The target was a NUDIX domain-containing protein from Actinomycetes.

Target sequence: MEPSKHFGVYAVWRQDGRIVLVRKARGPYVGLLDLPGGSPEPGESELMTLRRELQEECGVELVRVVDSAVFEFQVDRDSFARSIDFTHSGVVSRVEVASDVVEDITAEDARGVVLATAADAGMFSPLVVEALRHFPDLAP

Starting minibinder sequence: SEVERIARAIVRGNLSDEELRRLQEELNRRYADRGIEFEIRRVDPGASSGIPPFTFVIIRYLN

Folding the sequences together gives this model.
Amino acid sequence: MEPSKHFGVYAVWRQDGRIVLVRKARGPYVGLLDLPGGSPEPGESELMTLRRELQEECGVELVRVVDSAVFEFQVDRDSFARSIDFTHSGVVSRVEVASDVVEDITAEDARGVVLATAADAGMFSPLVVEALRHFPDLAP
Amino acid sequence: SEVERIARAIVRGNLSDEELRRLQEELNRRYADRGIEFEIRRVDPGASSGIPPFTFVIIRYLN
């Protein structure tokens, strides 16, 4: 199987005791709930990437970064339990944002923002699971 | 940035737990006057997760 890798920058924060996640439309985590974020475009700093991704995915303005974690880990199964050789790396930042997001509870497809609780844990990506373990003030 | 480059080197390195602890102490001494704190964690998500143990570095920017 062909090795693949992805570098991304991600944000995590709480709104009304819940964690703001996005449903993945493609990739090894398709169908799972993952942190808002993505890869830098050419010429973007990581901060610029984070601002752009939060606006695009969540419709919110980044106010500040509180703390960050750099990570790298190997994922050997995708969301359909198929064997893969995938390295996920990046930076997760705990952030403050300027406004609340609106959960799209009427969406007919599996896309959009989800305000997640522990009841959703079976749908969390590996990155979400580890971020919640290591930023304890954010656990639902 | 310099801090993120250091964190990436730690994540991708093969330092022992004791070496990581000493490095964390040294970095925290070095960066204290700039309001930066490092927390280096060795993480074991468990066999059922499909994710092997990895290193997670938390960078805090103190006021």

All structures and binding effects described here were predicted by computation, and none was measured in an experiment.

## Trial 1: P52K

Lysine replaced P52 in a binder loop. The starting design could not be placed reliably on the target, so the proline had no assignable contacts. The edit was predicted to boost binding greatly, and the variant became the current lead. K52 rested against target Q74, and their backbones shared a hydrogen bond. Proline lacks an amide hydrogen and restricts the chain, so its removal probably allowed this pairing.

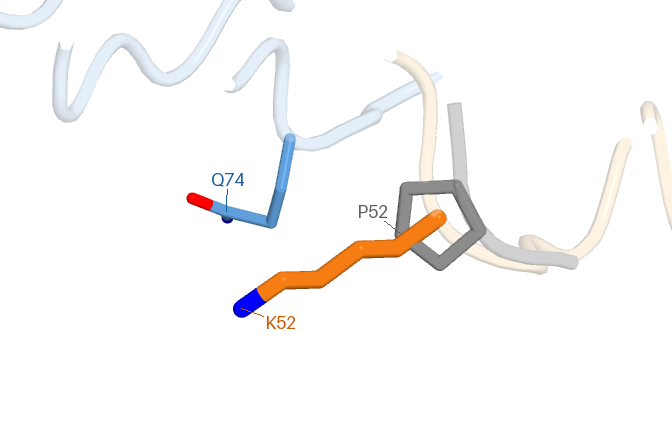
P52K beside target Q74, with the old side chain in gray, the new one in orange and the target residue in blue. Here and below, any dashes link polar atoms that lie close in one sampled model; the text goes by what most predictions agree on, which may be fewer bonds.

## Trial 2: A7Q

A7, in the binder's first helix, sat against target V70 and was changed to glutamine. The modelled interface deteriorated sharply, and the edit was dropped. Q7 still touched V70, so the contacts alone did not explain the loss. A longer, polar side chain may have fitted poorly where the helix approached this hydrophobic residue.

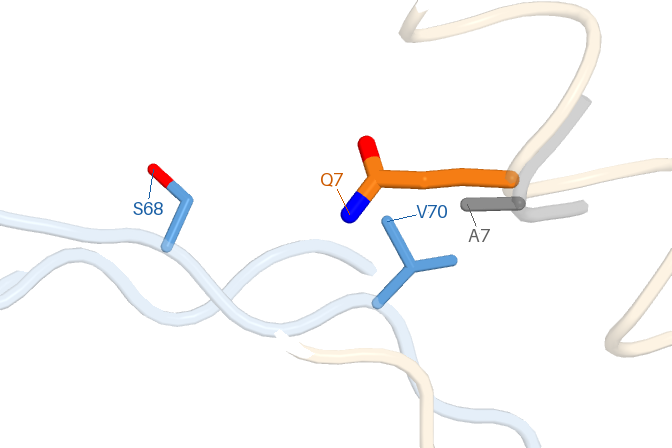
A7Q with target S68 and V70.

## Trial 3: R60V

Valine took the place of R60, which lay against target D67 from the binder's second strand. This variant was predicted to bind far more weakly, so R60 stayed. No reliable binding arrangement emerged for it. A short hydrophobic side chain was plausibly a poor substitute for a long, positive one beside an aspartate.

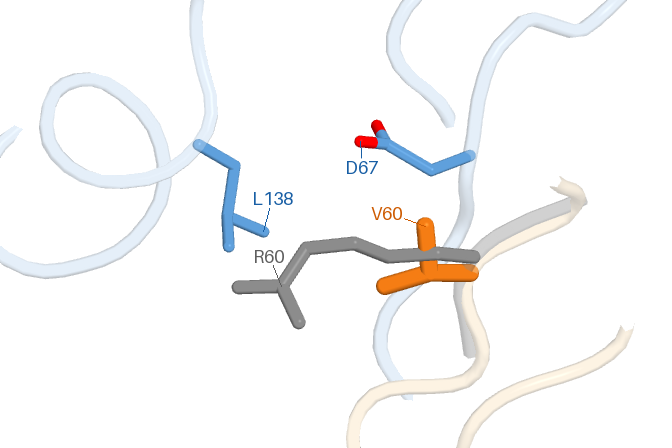
R60V overlaid on the earlier design's pose, with target D67 and L138.

## Trial 4: F56Y

F56, on the binder's second strand, contacted target A69, V70, F71 and H134. Changing it to tyrosine was predicted to impair binding severely, and the current lead was retained. Y56 touched and hydrogen-bonded to H134 but left the other residues, while binder V43 lost its contact with H134. The hydroxyl's need for a polar partner may have drawn the ring off its hydrophobic patch.

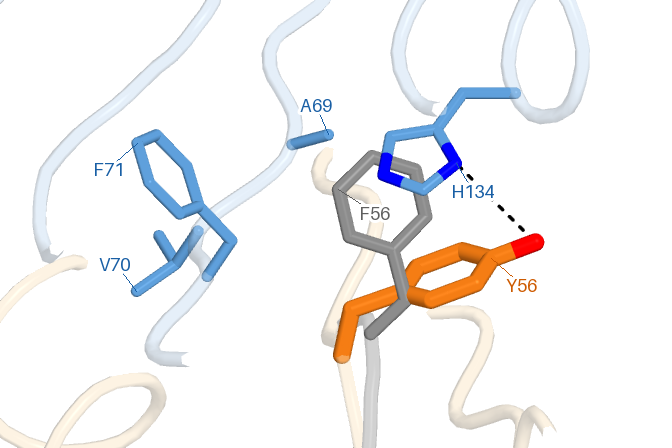
F56Y with target A69, V70, F71 and H134.

## Trial 5: R12M

Methionine was substituted for R12, a residue of the binder's first helix that formed a salt bridge with target E72. Predicted binding fell steeply, and the edit was set aside. M12 only grazed E72. Methionine offers much of arginine's length without its charge, which suggested that the charge pairing mattered here.

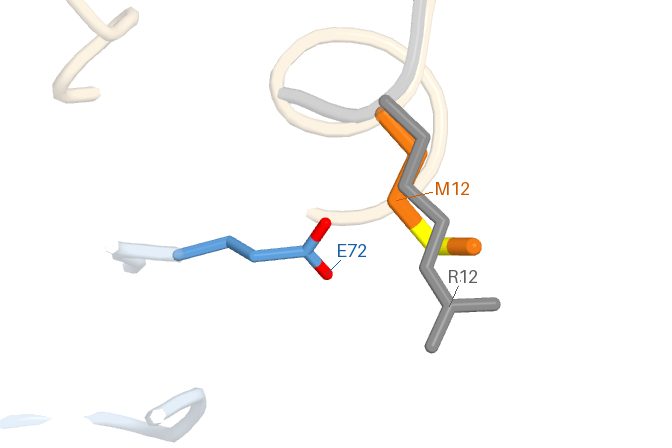
R12M beside target E72.

## Trial 6: E4L

E4, in the binder's first helix, lay near the likewise negative target E46 and was changed to leucine. The modelled interface improved, and E4L joined P52K in the current lead. L4 nestled against target E46 and V91. Elsewhere, binder R41 gained a hydrogen bond to the backbone of target H134, and binder Y61 reached target V65. Leucine probably both relieved charge repulsion and added hydrophobic contact.

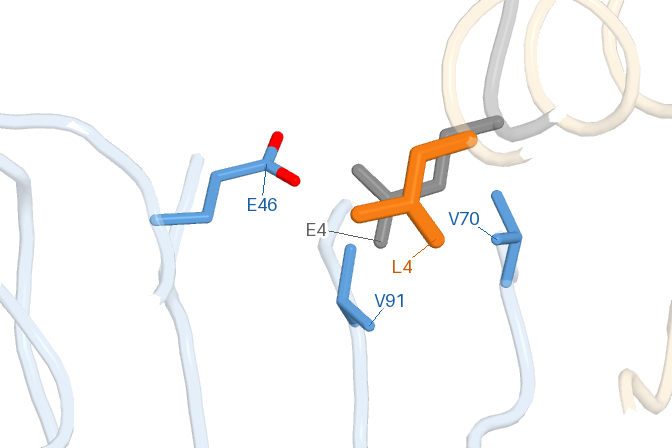
E4L with target E46, V70 and V91.

## Trial 7: L4A

Binder L4, in contact with target E46 and V91, was changed to alanine. The edit was predicted to diminish binding, so leucine was kept. A4 made no consistent contact with the target, and binder Y61 came away from target V65. Since alanine is also uncharged, leucine's benefit seemed to include its reach to the target surface.

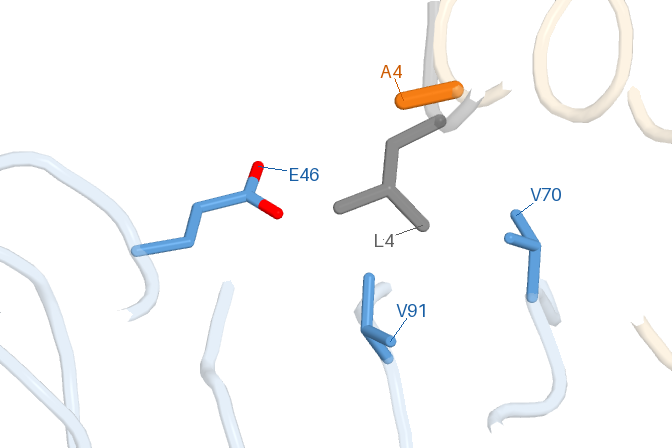
L4A with target E46, V70 and V91.

## Trial 8: R8T

Threonine replaced R8, which leaned on target F7 from the binder's first helix. The variant was predicted to bind much more weakly and was not carried forward. T8 found no lasting partner, and the binder shifted. Its R41 lost the hydrogen bond to the target H134 backbone, while its P45 and I51 lost contact with target E130 and F73, respectively. Threonine is short and branches near the backbone, so it may have both lacked reach and unsettled the helix.

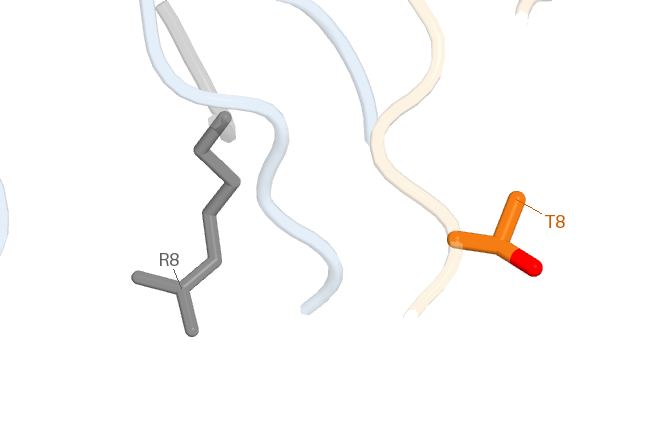
R8T with the old binder overlaid on the new pose and no target residue near enough to draw.

## Trial 9: K52P

Binder K52, which touched target Q74 and paired with its backbone, was changed back to proline. The modelled interface deteriorated greatly, and K52 remained. The binder docked differently, with P52 against target R77. This agreed with trial 1 and suggested that the loop needed a backbone free to pair with Q74, although neither trial showed whether lysine's charge contributed.

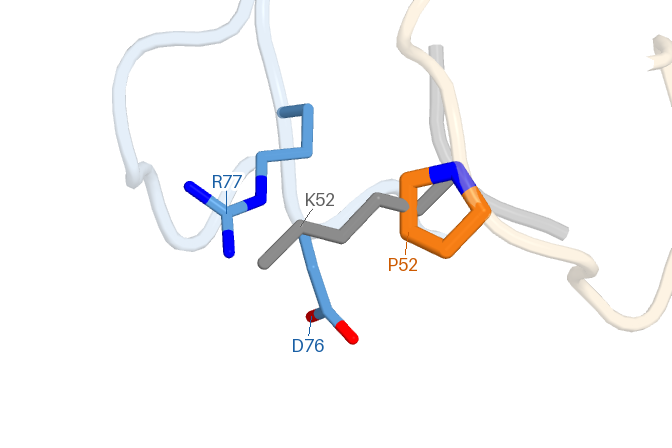
K52P with target D76 and R77, the old binder overlaid on the new pose.

## Trial 10: F54Y

F54, on the binder's second strand, lay against target F73 and E130 and was changed to tyrosine. The variant was predicted to bind more tightly and became the current lead. Y54 kept both contacts and added hydrogen bonds to target E130 and H134. Nearby, binder R41 settled against H134 but lost its bond to that residue's backbone, binder V43 moved from H134 to target R133, and binder P45 left E130. Unlike at position 56, the hydroxyl apparently found partners without costing the ring its packing.

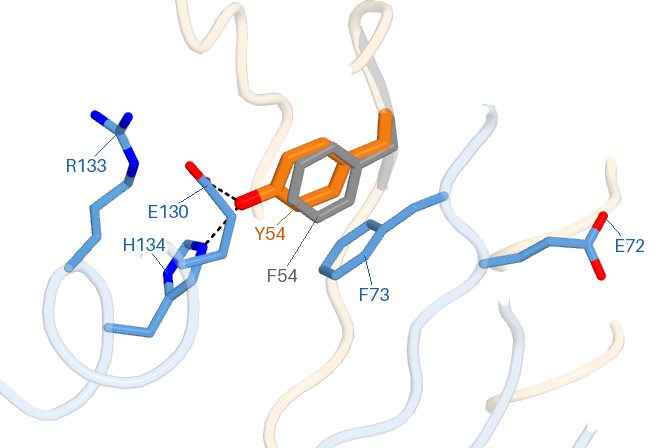
F54Y with target E72, F73, E130, R133 and H134.

## Trial 11: I51K

Lysine replaced I51, a binder loop residue seated against target F73, P126 and E130. The edit was predicted to diminish binding greatly and was discarded. K51 merely brushed target Q74 and D76. Binder R41 lost its packing and hydrogen bond with target H134, and binder G50 lost its backbone bond with D76. Isoleucine probably anchored the loop on a largely hydrophobic patch that did not suit a charged group.

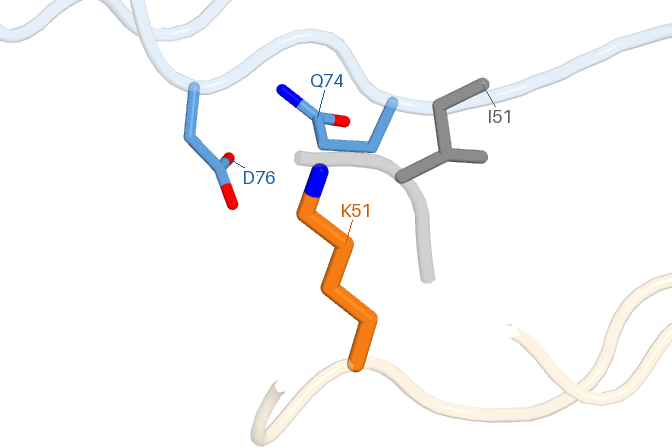
I51K with target Q74 and D76, the old binder overlaid on the new pose.

## Trial 12: F56W

Binder F56, now touching target A69, F71 and H134, was changed to tryptophan. Predicted binding was essentially unchanged, and the current lead kept phenylalanine. W56 held those contacts and extended to target F73, E130 and A131, while binder I51 gained target V75. The wider contact brought no evident benefit. It did show room for a larger ring, making the hydroxyl a likelier cause than size for the F56Y result.

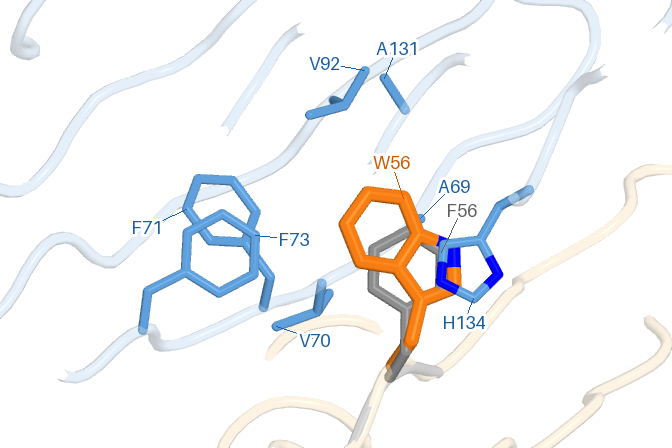
F56W with target A69, V70, F71, F73, V92, A131 and H134.

## Trial 13: L4Y

Tyrosine was tried in place of L4, the binder helix residue lying on target E46 and V91. The modelled interface fared about the same, and L4 stayed. Y4 preserved both contacts and also touched and hydrogen-bonded to target S68. Either bulky, uncharged side chain seemed able to cover this spot, and the added bond may only have replaced one to water.

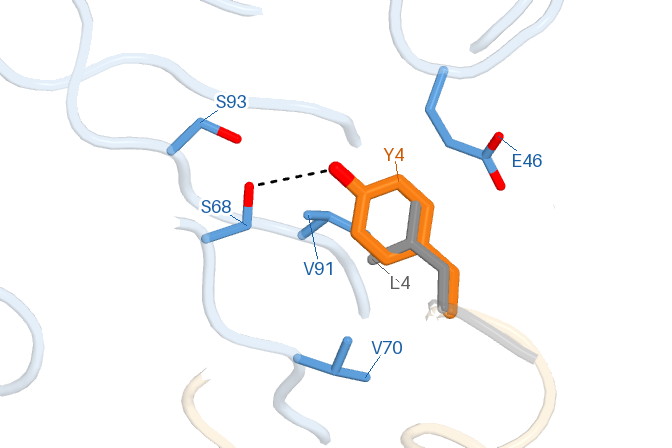
L4Y with target E46, S68, V70, V91 and S93.

## Trial 14: I51A

Binder I51, whose side chain met target F73, P126 and E130, was changed to alanine. This was predicted to impair binding heavily, leaving the current lead in place. A51 made only faint contact with target F73 and Q74. Target H134 also lost its packing with binder R41 and its hydrogen bond with binder Y54. No charge had been introduced, so the loss of hydrophobic bulk appeared sufficient to loosen this region.

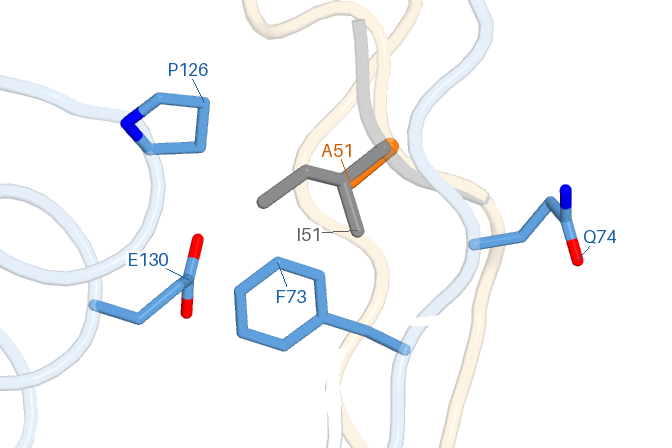
I51A with target F73, Q74, P126 and E130.

## Trial 15: Y54R

Arginine replaced binder Y54, which rested on target F73 and E130 and hydrogen-bonded to E130 and H134. The variant was predicted to bind far more weakly, and Y54 was retained. R54 still touched F73 and formed a salt bridge with E130, but it lay close to the positive target R133. Binder R41 lost its hold on H134, and binder G50 its backbone bond with target D76. Repulsion and the missing ring probably outweighed the salt bridge.

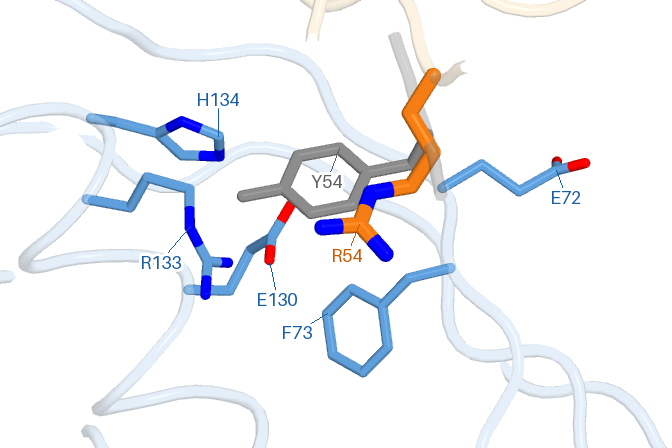
Y54R with target E72, F73, E130, R133 and H134.

## Trial 16: R60K

R60, lying against target D67 from the binder's second strand, was changed to lysine. The edit was predicted to leave binding much as it was and was not adopted. K60 touched D67 only lightly. Taken with R60V, this suggested that a long, positive side chain near the aspartate mattered more than close packing.

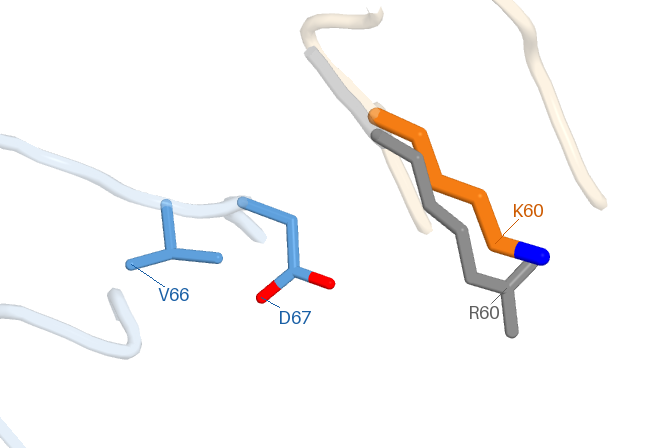
R60K with target V66 and D67.

## Trial 17: I51S

Serine took the place of I51, the binder loop's contact with target F73, P126 and E130. The modelled interface deteriorated sharply, so isoleucine was kept. S51 scarcely reached target Q74. Binder R12 no longer packed against target E72, and binder R41 lost its packing and hydrogen bond with target H134. Like lysine and alanine, serine apparently could not supply the loop's hydrophobic anchor.

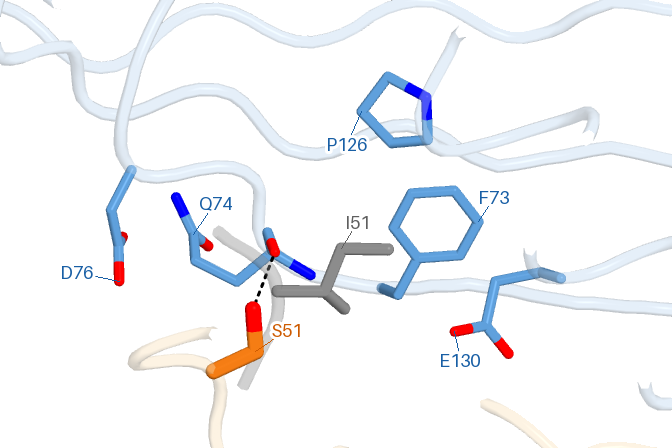
I51S with target F73, Q74, D76, P126 and E130.

## Trial 18: R8E

Binder R8, which in the current lead touched target F7 and formed a salt bridge with target E46, was changed to glutamate. Predicted binding held roughly steady, and R8 stayed. E8 lay near the like-charged E46 but made contact with target V70. Positive charge therefore seemed dispensable here, and the R8T result more likely reflected threonine's shortness or its poor fit in a helix.

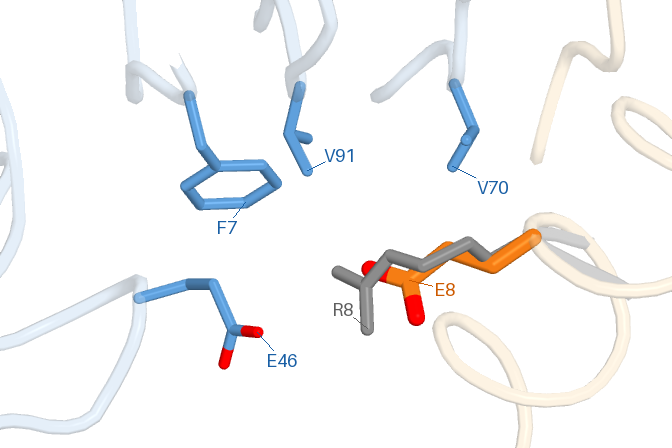
R8E with target F7, E46, V70 and V91.

## The best design and what the predictions favored

The best design overall came from trial 10 and carried E4L+P52K+F54Y. It was predicted to bind far more tightly than the start, with a confidently modelled interface.

Final sequence: SEVLRIARAIVRGNLSDEELRRLQEELNRRYADRGIEFEIRRVDPGASSGIKPYTFVIIRYLN

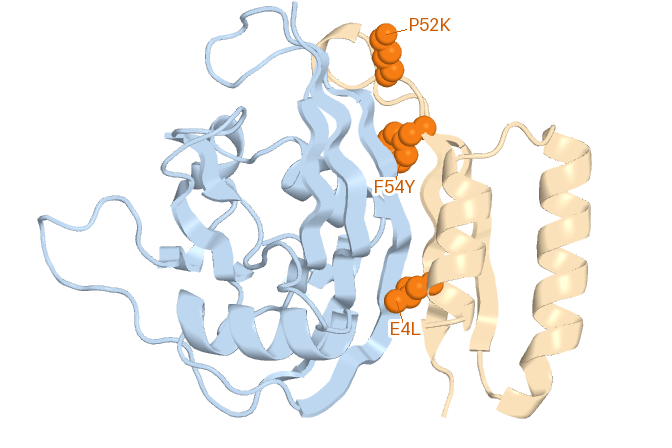
The final complex, with the target in pale blue, the binder in pale orange and the side chains changed by E4L+P52K+F54Y as orange spheres.

The predictions favored a binder that paired its backbone along a target strand and the adjoining loop. Binder Y61, I59, V57, K52 and G50 bonded to target V66, S68, V70, Q74 and D76, respectively, and proline at position 52 was strongly disfavored.

Beside this pairing, the models preferred hydrophobic bulk at binder position 51, against target F73 and P126, where lysine, alanine and serine all fell far short of isoleucine. Binder position 54 did best with tyrosine, bonded to target E130 and H134, and poorly with arginine. Binder position 56, over target A69 and F71, accepted phenylalanine or tryptophan but not tyrosine. At binder position 60, near target D67, arginine or lysine served far better than valine.

Along the binder helix, the predictions favored leucine or tyrosine at position 4 against target V91, with glutamate and alanine to be avoided. They preferred a small alanine to glutamine at position 7, facing target V70, and a long, helix-compatible residue of either charge to threonine at position 8. At position 12, they favored a positive arginine over neutral methionine to pair with target E72.